# Recognition of a Hymenobacter BLUF domain protein by a nanobody

The target, a BLUF domain-containing protein from Hymenobacter: MLYSLIYTSQATVPLDEESRRLLLAQARSFNTARHLTGVLLHADGHFLQILEGAQEEVEALFDRIQQDPRHEGIRVVVRGPVRRREFPHWGMGFSQLSYPILARLRQLVRHSQAAVDSTRTALSLRDLLQPFVLHAVARE

The starting nanobody (VHH): QVQLQESGGGLVQAGGSLRLSCAASGNTFNIYYMGWYRQAPGKEREFVAAIDIEGYSFYADSVKGRFTISRDNAKNTVYLQMNSLKPEDTAVYYCASRNKEYWGQGTQVTVSS

Computed backbone of the complex, before any changes:
């Protein structure tokens, strides 16, 4: 069963260009080997990450993520089974945002999960994030 | 449960070197990160260095270029090579795993002028 987990956290160290490149290379290699997909959004030391894959693999990856000392304050926004992947072609996409945009996306994700009938009232997560993520990932 | 045991602390003159070791024992199956923190008198505990299970390492700016972290996965042991030591490196050094879930007892490093 496909599973998705979305969390936020705060960086404990600056994410400079070299550190970002190495982090993404490691994540993409790990994720491709385990059929995990997702995106990492960053704004001013704040992260929002979306993980997709088999539940066992998502949970194992999240345990590893929680151990990483480069961030703290990890909070799950939403998790659960999903019908399809939103980012099926990306081992780990990345987008640099402003904090107001990231904060808005966090609210929309949480609100969408609280909807009584998500097919009736909410845009898909992909539709909400596409302007910020798919263009950035394609340039990599 | 995981136990962490540090060794290698001591007194050294400025410009000198020390090598700290931290051995992990117990249920070490899912330890993906191990690292070092330090606490000087009257200050908060601060990050020094960490290394993941694949060997990727990262450092605080204050020690970059002088300290090197390494890992022997077969022994579940990490090492901190500290070169060009300064008096401001004086602190109790703590080994940590699983992002501060487990801590060692600490080992004193004192750098004299």
């Amino acid at each position: 069963m496909l599973y998705s987990l979305i969390y936020t956290s705060q960086a404990t160290v600056p994410l400079d260009e070299e550190s970002r490149r190495l982090l993404l290379a490691q994540a993409r290699s790990f994720n491709t080997a385990r059929h995990l997909t997702g995106v990492l959004l960053h704004a001013d030391g704040h992260f929002l990450q979306i993980l997709e894959g088999a539940q066992e693999e998502v949970e194992a990856l999240f345990d590893r993520i929680q151990q990483d000392p480069r961030h703290e304050g990890i909070r799950v926004v939403v998790r659960g089974p999903v019908r399809r992947r939103e980012f099926p072609h990306w081992g780990m996409g990345f987008s640099q945002l402003s904090y107001p945009i990231l904060a808005r996306l966090r609210q929309l994700v949480r609100h969408s999960q609280a909807a009584v009938d998500s097919t009736r009232t909410a845009l898909s997560l992909r539709d909400l994030l596409q302007p910020f993520v798919l263009h950035a990932v394609a340039r990599e | 449960q995981v136990q962490l045991q540090e060794s290698g602390g001591g007194l050294v003159q400025a410009g000198g070197s020390l090598r700290l070791s931290c051995a992990a024992s117990g249920n070490t199956f899912n330890i993906y990160y191990m690292g070092w923190y330090r606490q000087a008198p009257g200050k908060e505990r601060e990050f020094v260095a960490a290394i993941d299970i694949e060997g990727y390492s990262f450092y605080a700016d204050s020690v970059k270029g002088r300290f090197t972290i390494s890992r022997d996965n077969a022994k579940n042991t990490v090492y901190l090579q500290m070169n060009s030591l300064k008096p401001e490196d004086t602190a109790v050094y703590y080994c940590a795993s699983r992002n501060k879930e487990y801590w060692g007892q600490g080992t004193q490093v004192t750098v004299s002028s």

The starting site comprised the target's helical residues Q26, D63, R64, Q66 and Q67 and its loop residues D68, P69 and R70. All three binding loops (CDRs) of the nanobody took part. CDR1 laid Y32 and Y33 around target Q67, CDR2 reached target Q26, R64, P69 and R70, and CDR3 met target D63, Q66 and Q67.

Numbering is sequential along each chain and follows no antibody scheme. All structures and outcomes were computed, and none was confirmed by experiment.

## Step 1: Y to Q at position 32, Y to R at position 33

With both CDR1 tyrosines replaced, predicted binding was far weaker than for the starting design. Y32 had rested against target R64 and Q67, and Y33 against Q67, D68 and P69. The variant could not be placed reliably, so its contacts were unknown.

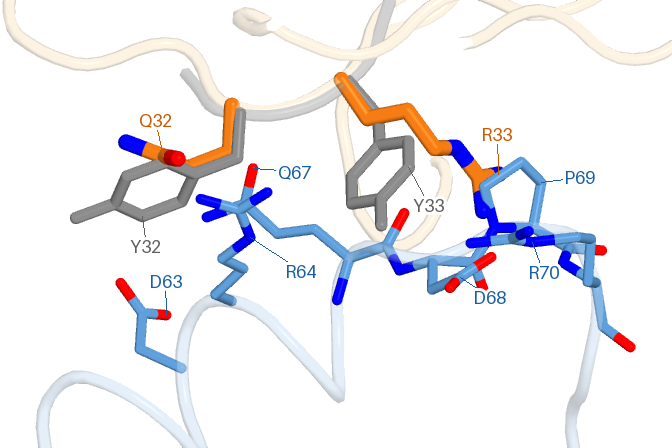
Y to Q at position 32 and Y to R at position 33, overlaid on the earlier pose, with old side chains gray, new ones orange and target residues, including R64 and Q67, blue. Each close-up shows one of several predicted models, with close polar atoms joined by dashes; only those that persist from model to model count as bonds in the text.

## Step 2: Y to R at position 33

Arginine at 33 alone also greatly reduced predicted binding, again leaving no dependable pose. Although arginine might in principle pair with target D68, it apparently could not replace a ring that both covered the loop and hydrogen-bonded to that aspartate.

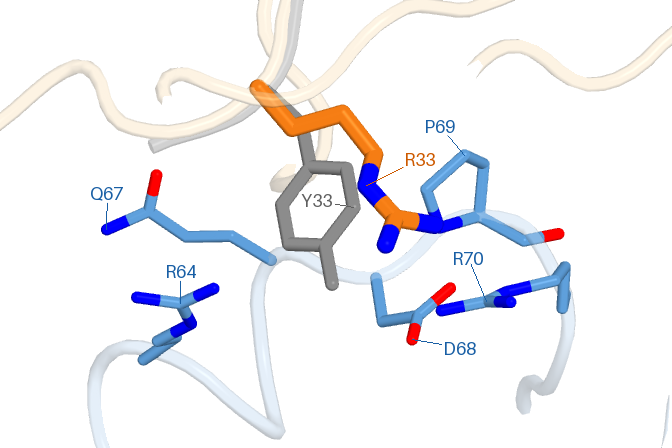
Y to R at position 33, overlaid on the earlier pose near target Q67, D68 and P69.

## Step 3: Y to G at position 33, N to S at position 99

Carrying these two smaller residues, the nanobody was predicted to bind much more weakly. Glycine removed the ring at 33, while serine shortened a CDR3 side chain that had hydrogen-bonded to the backbone of target Q66. The new pose was uncertain, and the two effects could not be separated.

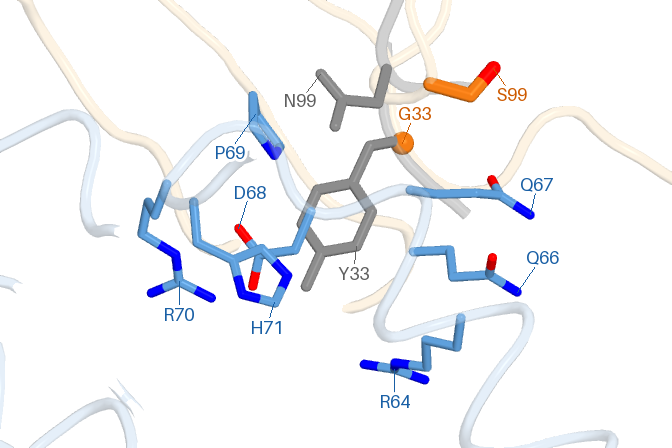
Y to G at position 33 and N to S at position 99, overlaid on the earlier pose near target Q66 through H71.

## Step 4: D to S at position 52, R to K at position 98

Serine in CDR2 and lysine in CDR3 together improved predicted binding, and the variant became the working design. D52 had formed a hydrogen bond to target Q26 and a salt bridge to R64, whereas S52 made no lasting contact. K98 still lay against target Q67 but lacked arginine's salt bridge to D63. These losses did not explain the gain.

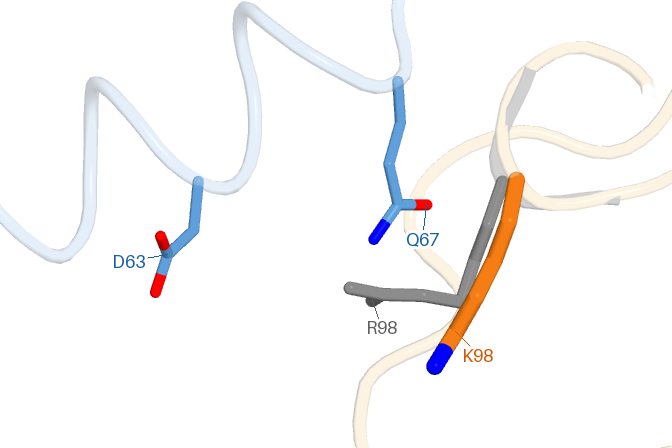
R to K at position 98, beside target D63 and Q67.

## Step 5: K to G at position 98

Glycine in place of the new lysine made predicted binding weaker. K98 had packed against target Q67, but G98 only grazed Q67 and P69. Lost packing or a more flexible CDR3 could have been responsible, and the lysine stayed.

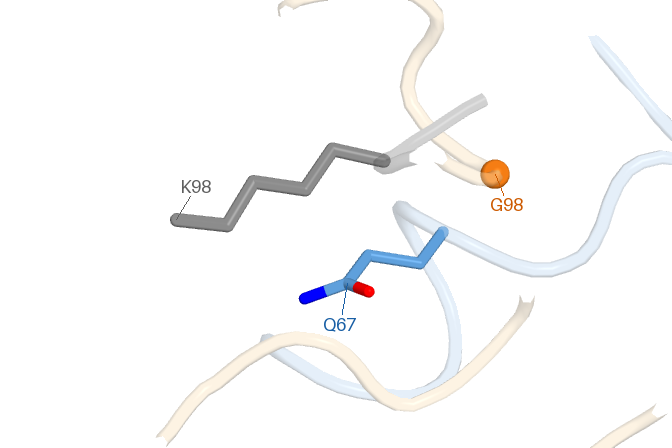
K to G at position 98, beside target Q67.

## Step 6: N to E at position 99

Predicted binding was reduced with glutamate at 99. It touched target Q66 but lost asparagine's hydrogen bond to that residue's backbone and its contact with Q67. An amide can donate a hydrogen bond to a backbone carbonyl and a carboxylate cannot, which plausibly accounted for the difference.

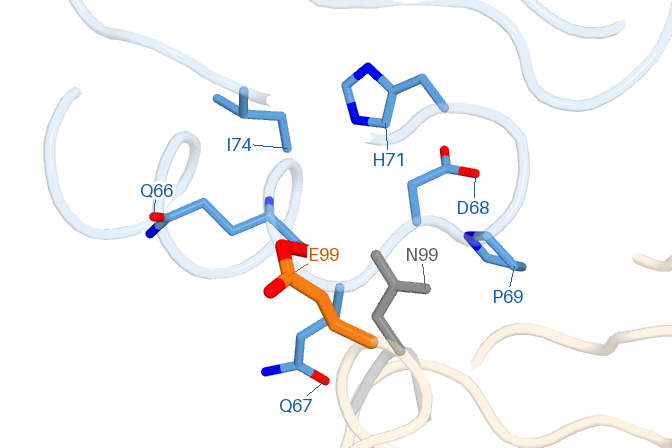
N to E at position 99, near target Q66, Q67 and H71.

## Step 7: E to D at position 54, K to R at position 100

After these two charge-preserving replacements, the nanobody was predicted to bind more tightly, and both were kept. D54 in CDR2 retained the salt bridge to target R64. R100 in CDR3 formed one with target E72, which lysine had scarcely reached.

Elsewhere, binder N99 gained a hydrogen bond to the backbone of target H71. In the nanobody framework, K64 paired with target E18, although D61 came close to the like-charged target D16. The added polar contacts probably helped, but neither replacement was tested alone.

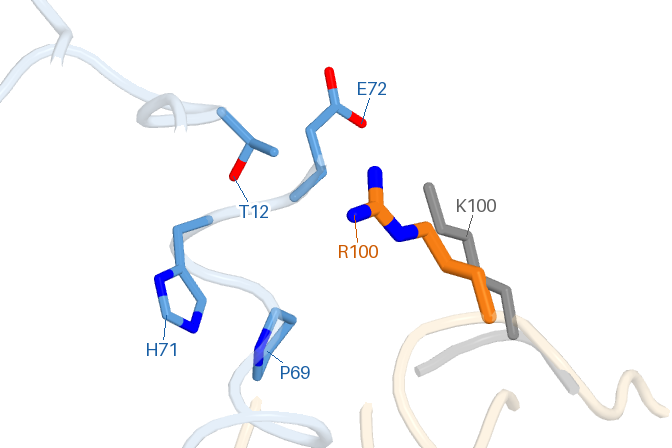
K to R at position 100, near target H71 and E72.

## Step 8: Y to W at position 32, S to T at position 52

Enlarging both side chains left predicted binding far weaker. Y32 had fitted against target D63, R64 and Q67, with a backbone hydrogen bond to Q67, while S52 only brushed target Q26. Crowding was a possible cause, but no trustworthy pose emerged to show it.

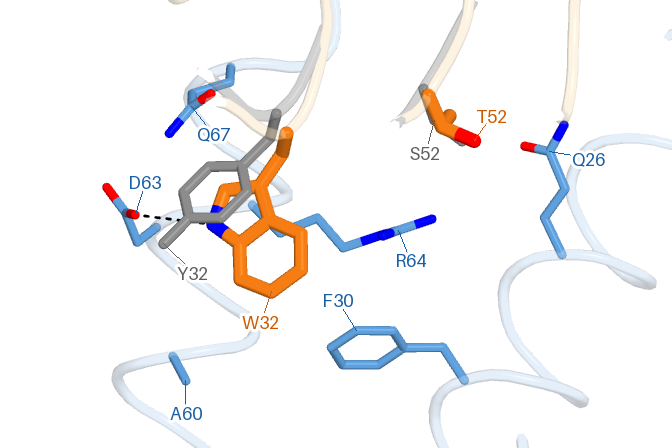
Y to W at position 32 and S to T at position 52, near target Q26, D63, R64 and Q67.

## Step 9: F to H at position 58

Histidine at this CDR2 position sharply reduced predicted binding. F58 had covered target P69 and R70, whereas H58 kept only R70. The nanobody shifted, losing the hydrogen bond its Y33 had by then formed with target Q26 and the framework salt bridge to target E18. The smaller, more polar ring probably suited the nonpolar proline surface less well.

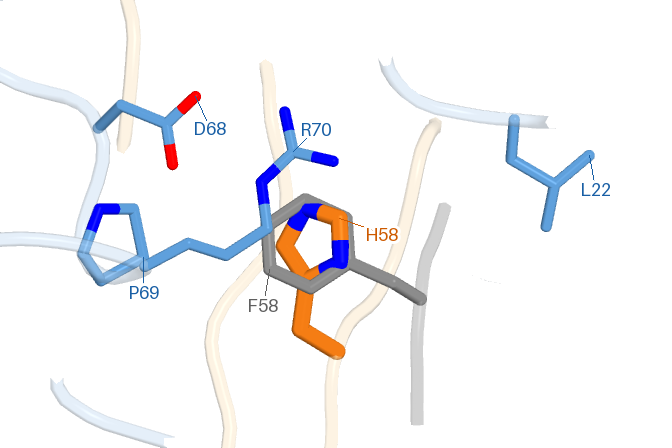
F to H at position 58, beside target P69 and R70.

## Step 10: F to P at position 58, K to R at position 98

Proline at 58, combined with a return to arginine at 98, gave much weaker predicted binding. P58 hardly reached target P69, and the links to target Q26 and E18 lost in step 9 disappeared again. R98 regained its salt bridge to target D63, and binder Y33 and Y56 added hydrogen bonds to target Q67 and R70, respectively. These gains apparently could not offset the losses.

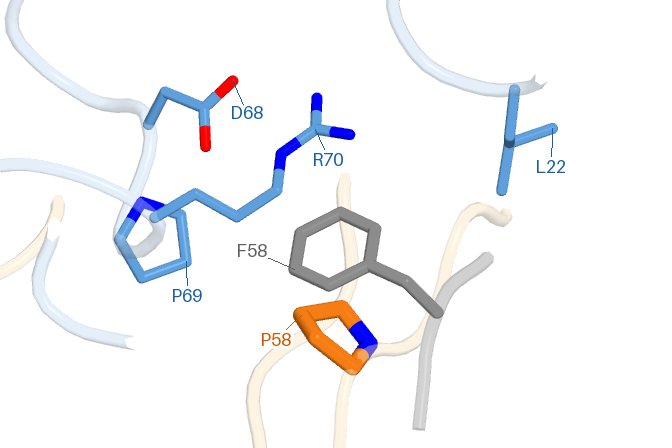
F to P at position 58, beside target P69 and R70.

## Step 11: D to E at position 54, N to T at position 99

With glutamate restored at 54 and threonine at 99, the design was predicted to bind more weakly. Either acid paired with target R64. However, N99 had hydrogen-bonded to the target backbone at Q66, D68 and H71, and T99 did so only at Q67. Binder Y32 also lost target D63, and binder K64 lost target E18, so the cost may have had several sources.

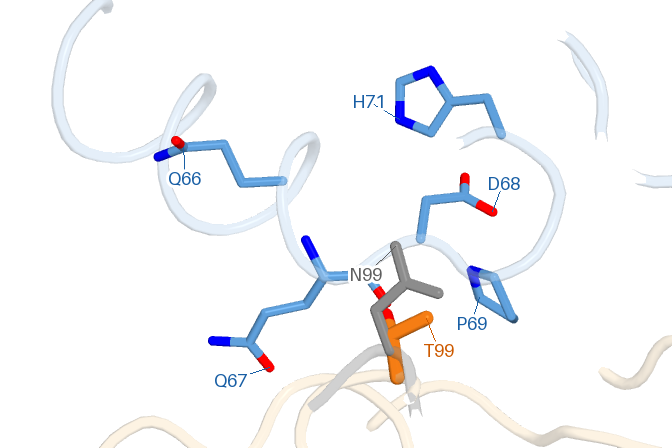
N to T at position 99, near target Q66, Q67, D68 and H71.

## Step 12: Y to W at position 56

Tryptophan at this CDR2 position made predicted binding stronger and entered the working design. Tyrosine had packed only against target Q26, while the indole extended across L22, A25 and Q26. Covering this partly nonpolar helix face was the likely benefit.

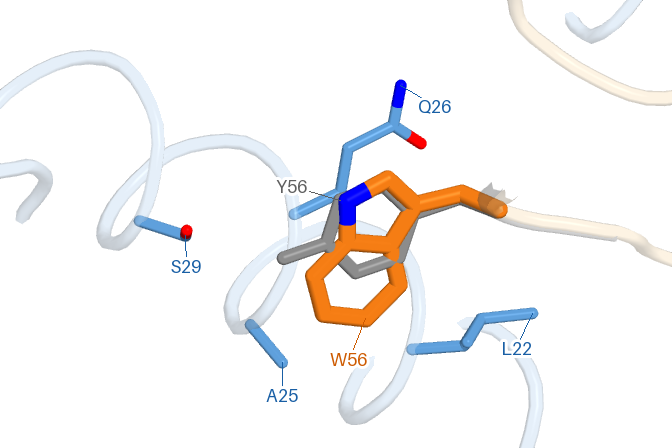
Y to W at position 56, beside target L22, A25, Q26 and S29.

## Step 13: S to Y at position 57, N to T at position 99

Pairing threonine at 99 with tyrosine at 57 in CDR2 reduced predicted binding. Y57, like serine, merely skimmed target L22. T99 kept the hydrogen bond to the backbone of target Q66, but both it and binder R100 lost theirs to H71. This pointed toward position 99 without isolating it.

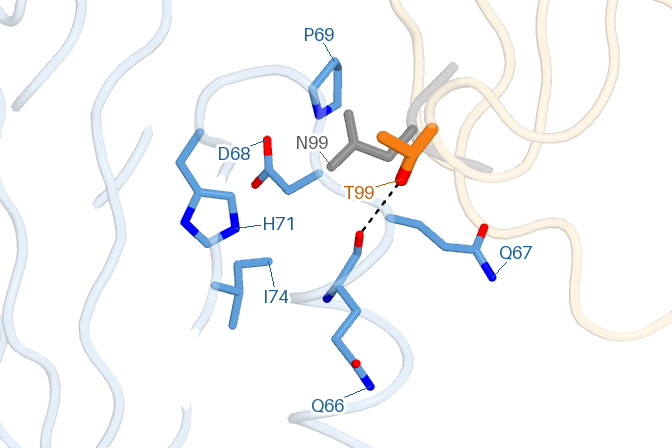
N to T at position 99, near target Q66, H71 and I74.

## Step 14: F to W at position 58, N to Y at position 99

Predicted binding was far weaker with these two bulkier residues. W58 still covered target P69 and R70. Y99 lay against target Q67, P69 and E72 and hydrogen-bonded to E72, but the bonds from binder positions 99 and 100 to the target backbone were gone. Their loss may have mattered, although a cost from W58 could not be excluded.

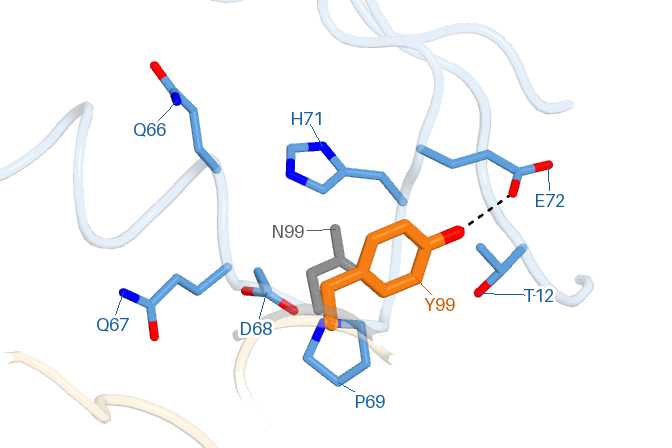
N to Y at position 99, near target Q67, P69, H71 and E72.

## Step 15: Y to H at position 33

The variant with histidine at 33 was predicted to bind much more weakly, and its placement was unreliable. Y33 had hydrogen-bonded to target Q26 and D68 while lying on Q67, D68 and P69. Histidine, though aromatic, was probably too short to do the same.

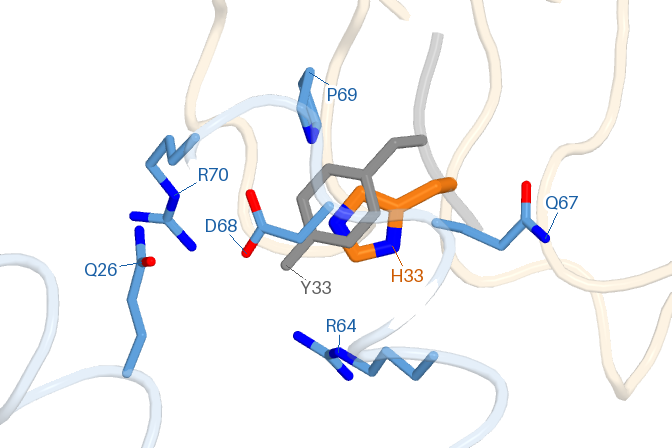
Y to H at position 33, near target Q26, Q67, D68 and P69.

## Step 16: W to Y at position 56, F to V at position 58

Shrinking both CDR2 side chains greatly reduced predicted binding. Y56 gave up target L22 and A25 and made only glancing contact with Q26. V58 still met target P69 and R70, but the links from binder Y33 to target Q26 and binder K64 to target E18 vanished. Reversing step 12 probably explained part of the decline, and valine may have supported the pose less well.

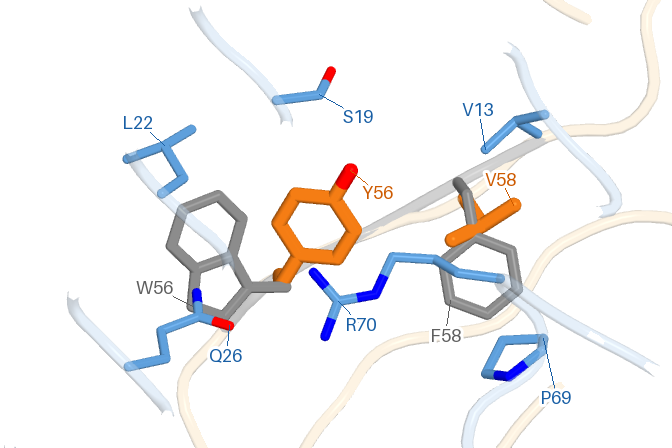
W to Y at position 56 and F to V at position 58, with the old binder overlaid on the new pose near target L22, Q26, P69 and R70.

## Step 17: I to D at position 53

Aspartate at this CDR2 position left predicted binding essentially unchanged and was not adopted. It formed a salt bridge with target R64, which isoleucine had only brushed. Binder D54 already paired with that arginine, so a second acid may have had little to add.

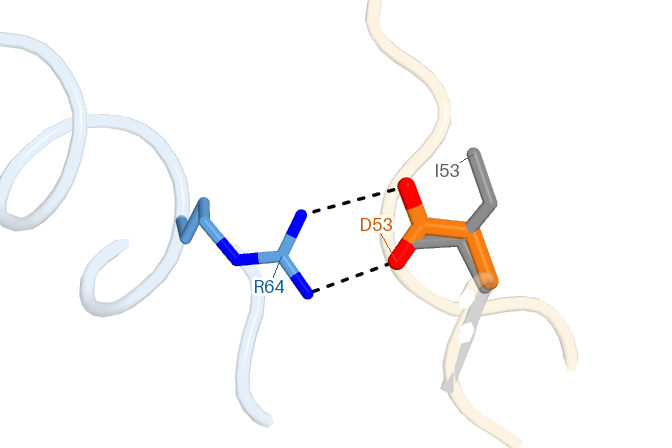
I to D at position 53, beside target R64.

## The resulting design and the target's preferences

The best design was that of step 12: QVQLQESGGGLVQAGGSLRLSCAASGNTFNIYYMGWYRQAPGKEREFVAAISIDGWSFYADSVKGRFTISRDNAKNTVYLQMNSLKPEDTAVYYCASKNREYWGQGTQVTVSS

It differed from the start at S52, D54, W56, K98 and R100 and was predicted to bind far more tightly, through a confidently modelled interface.

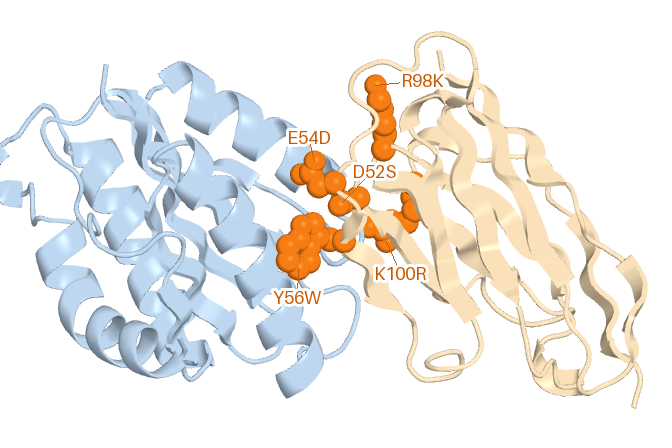
The whole final complex, with the target pale blue, the nanobody pale orange and side chains that differ from the start as orange spheres.

The predictions favored an aromatic core on the binder. Y33 linked target Q26 and D68, F58 covered target P69 and R70, and the broad ring of W56 lay across target L22, A25 and Q26. Y32 rested on target D63, R64 and Q67, although it was never varied alone.

Around this core, they favored a small amide at binder position 99 to bond with the target backbone, and lysine over glycine at 98 to pack against target Q67. The preferred design also set D54 opposite target R64 and R100 opposite target E72, with a small serine at 52, though each arrived as half of a pair.

The predictions argued against arginine or histidine at 33, smaller or more polar residues at 58, and replacements that sacrificed the hydrogen bonds of N99. An extra salt bridge did not by itself ensure stronger predicted binding.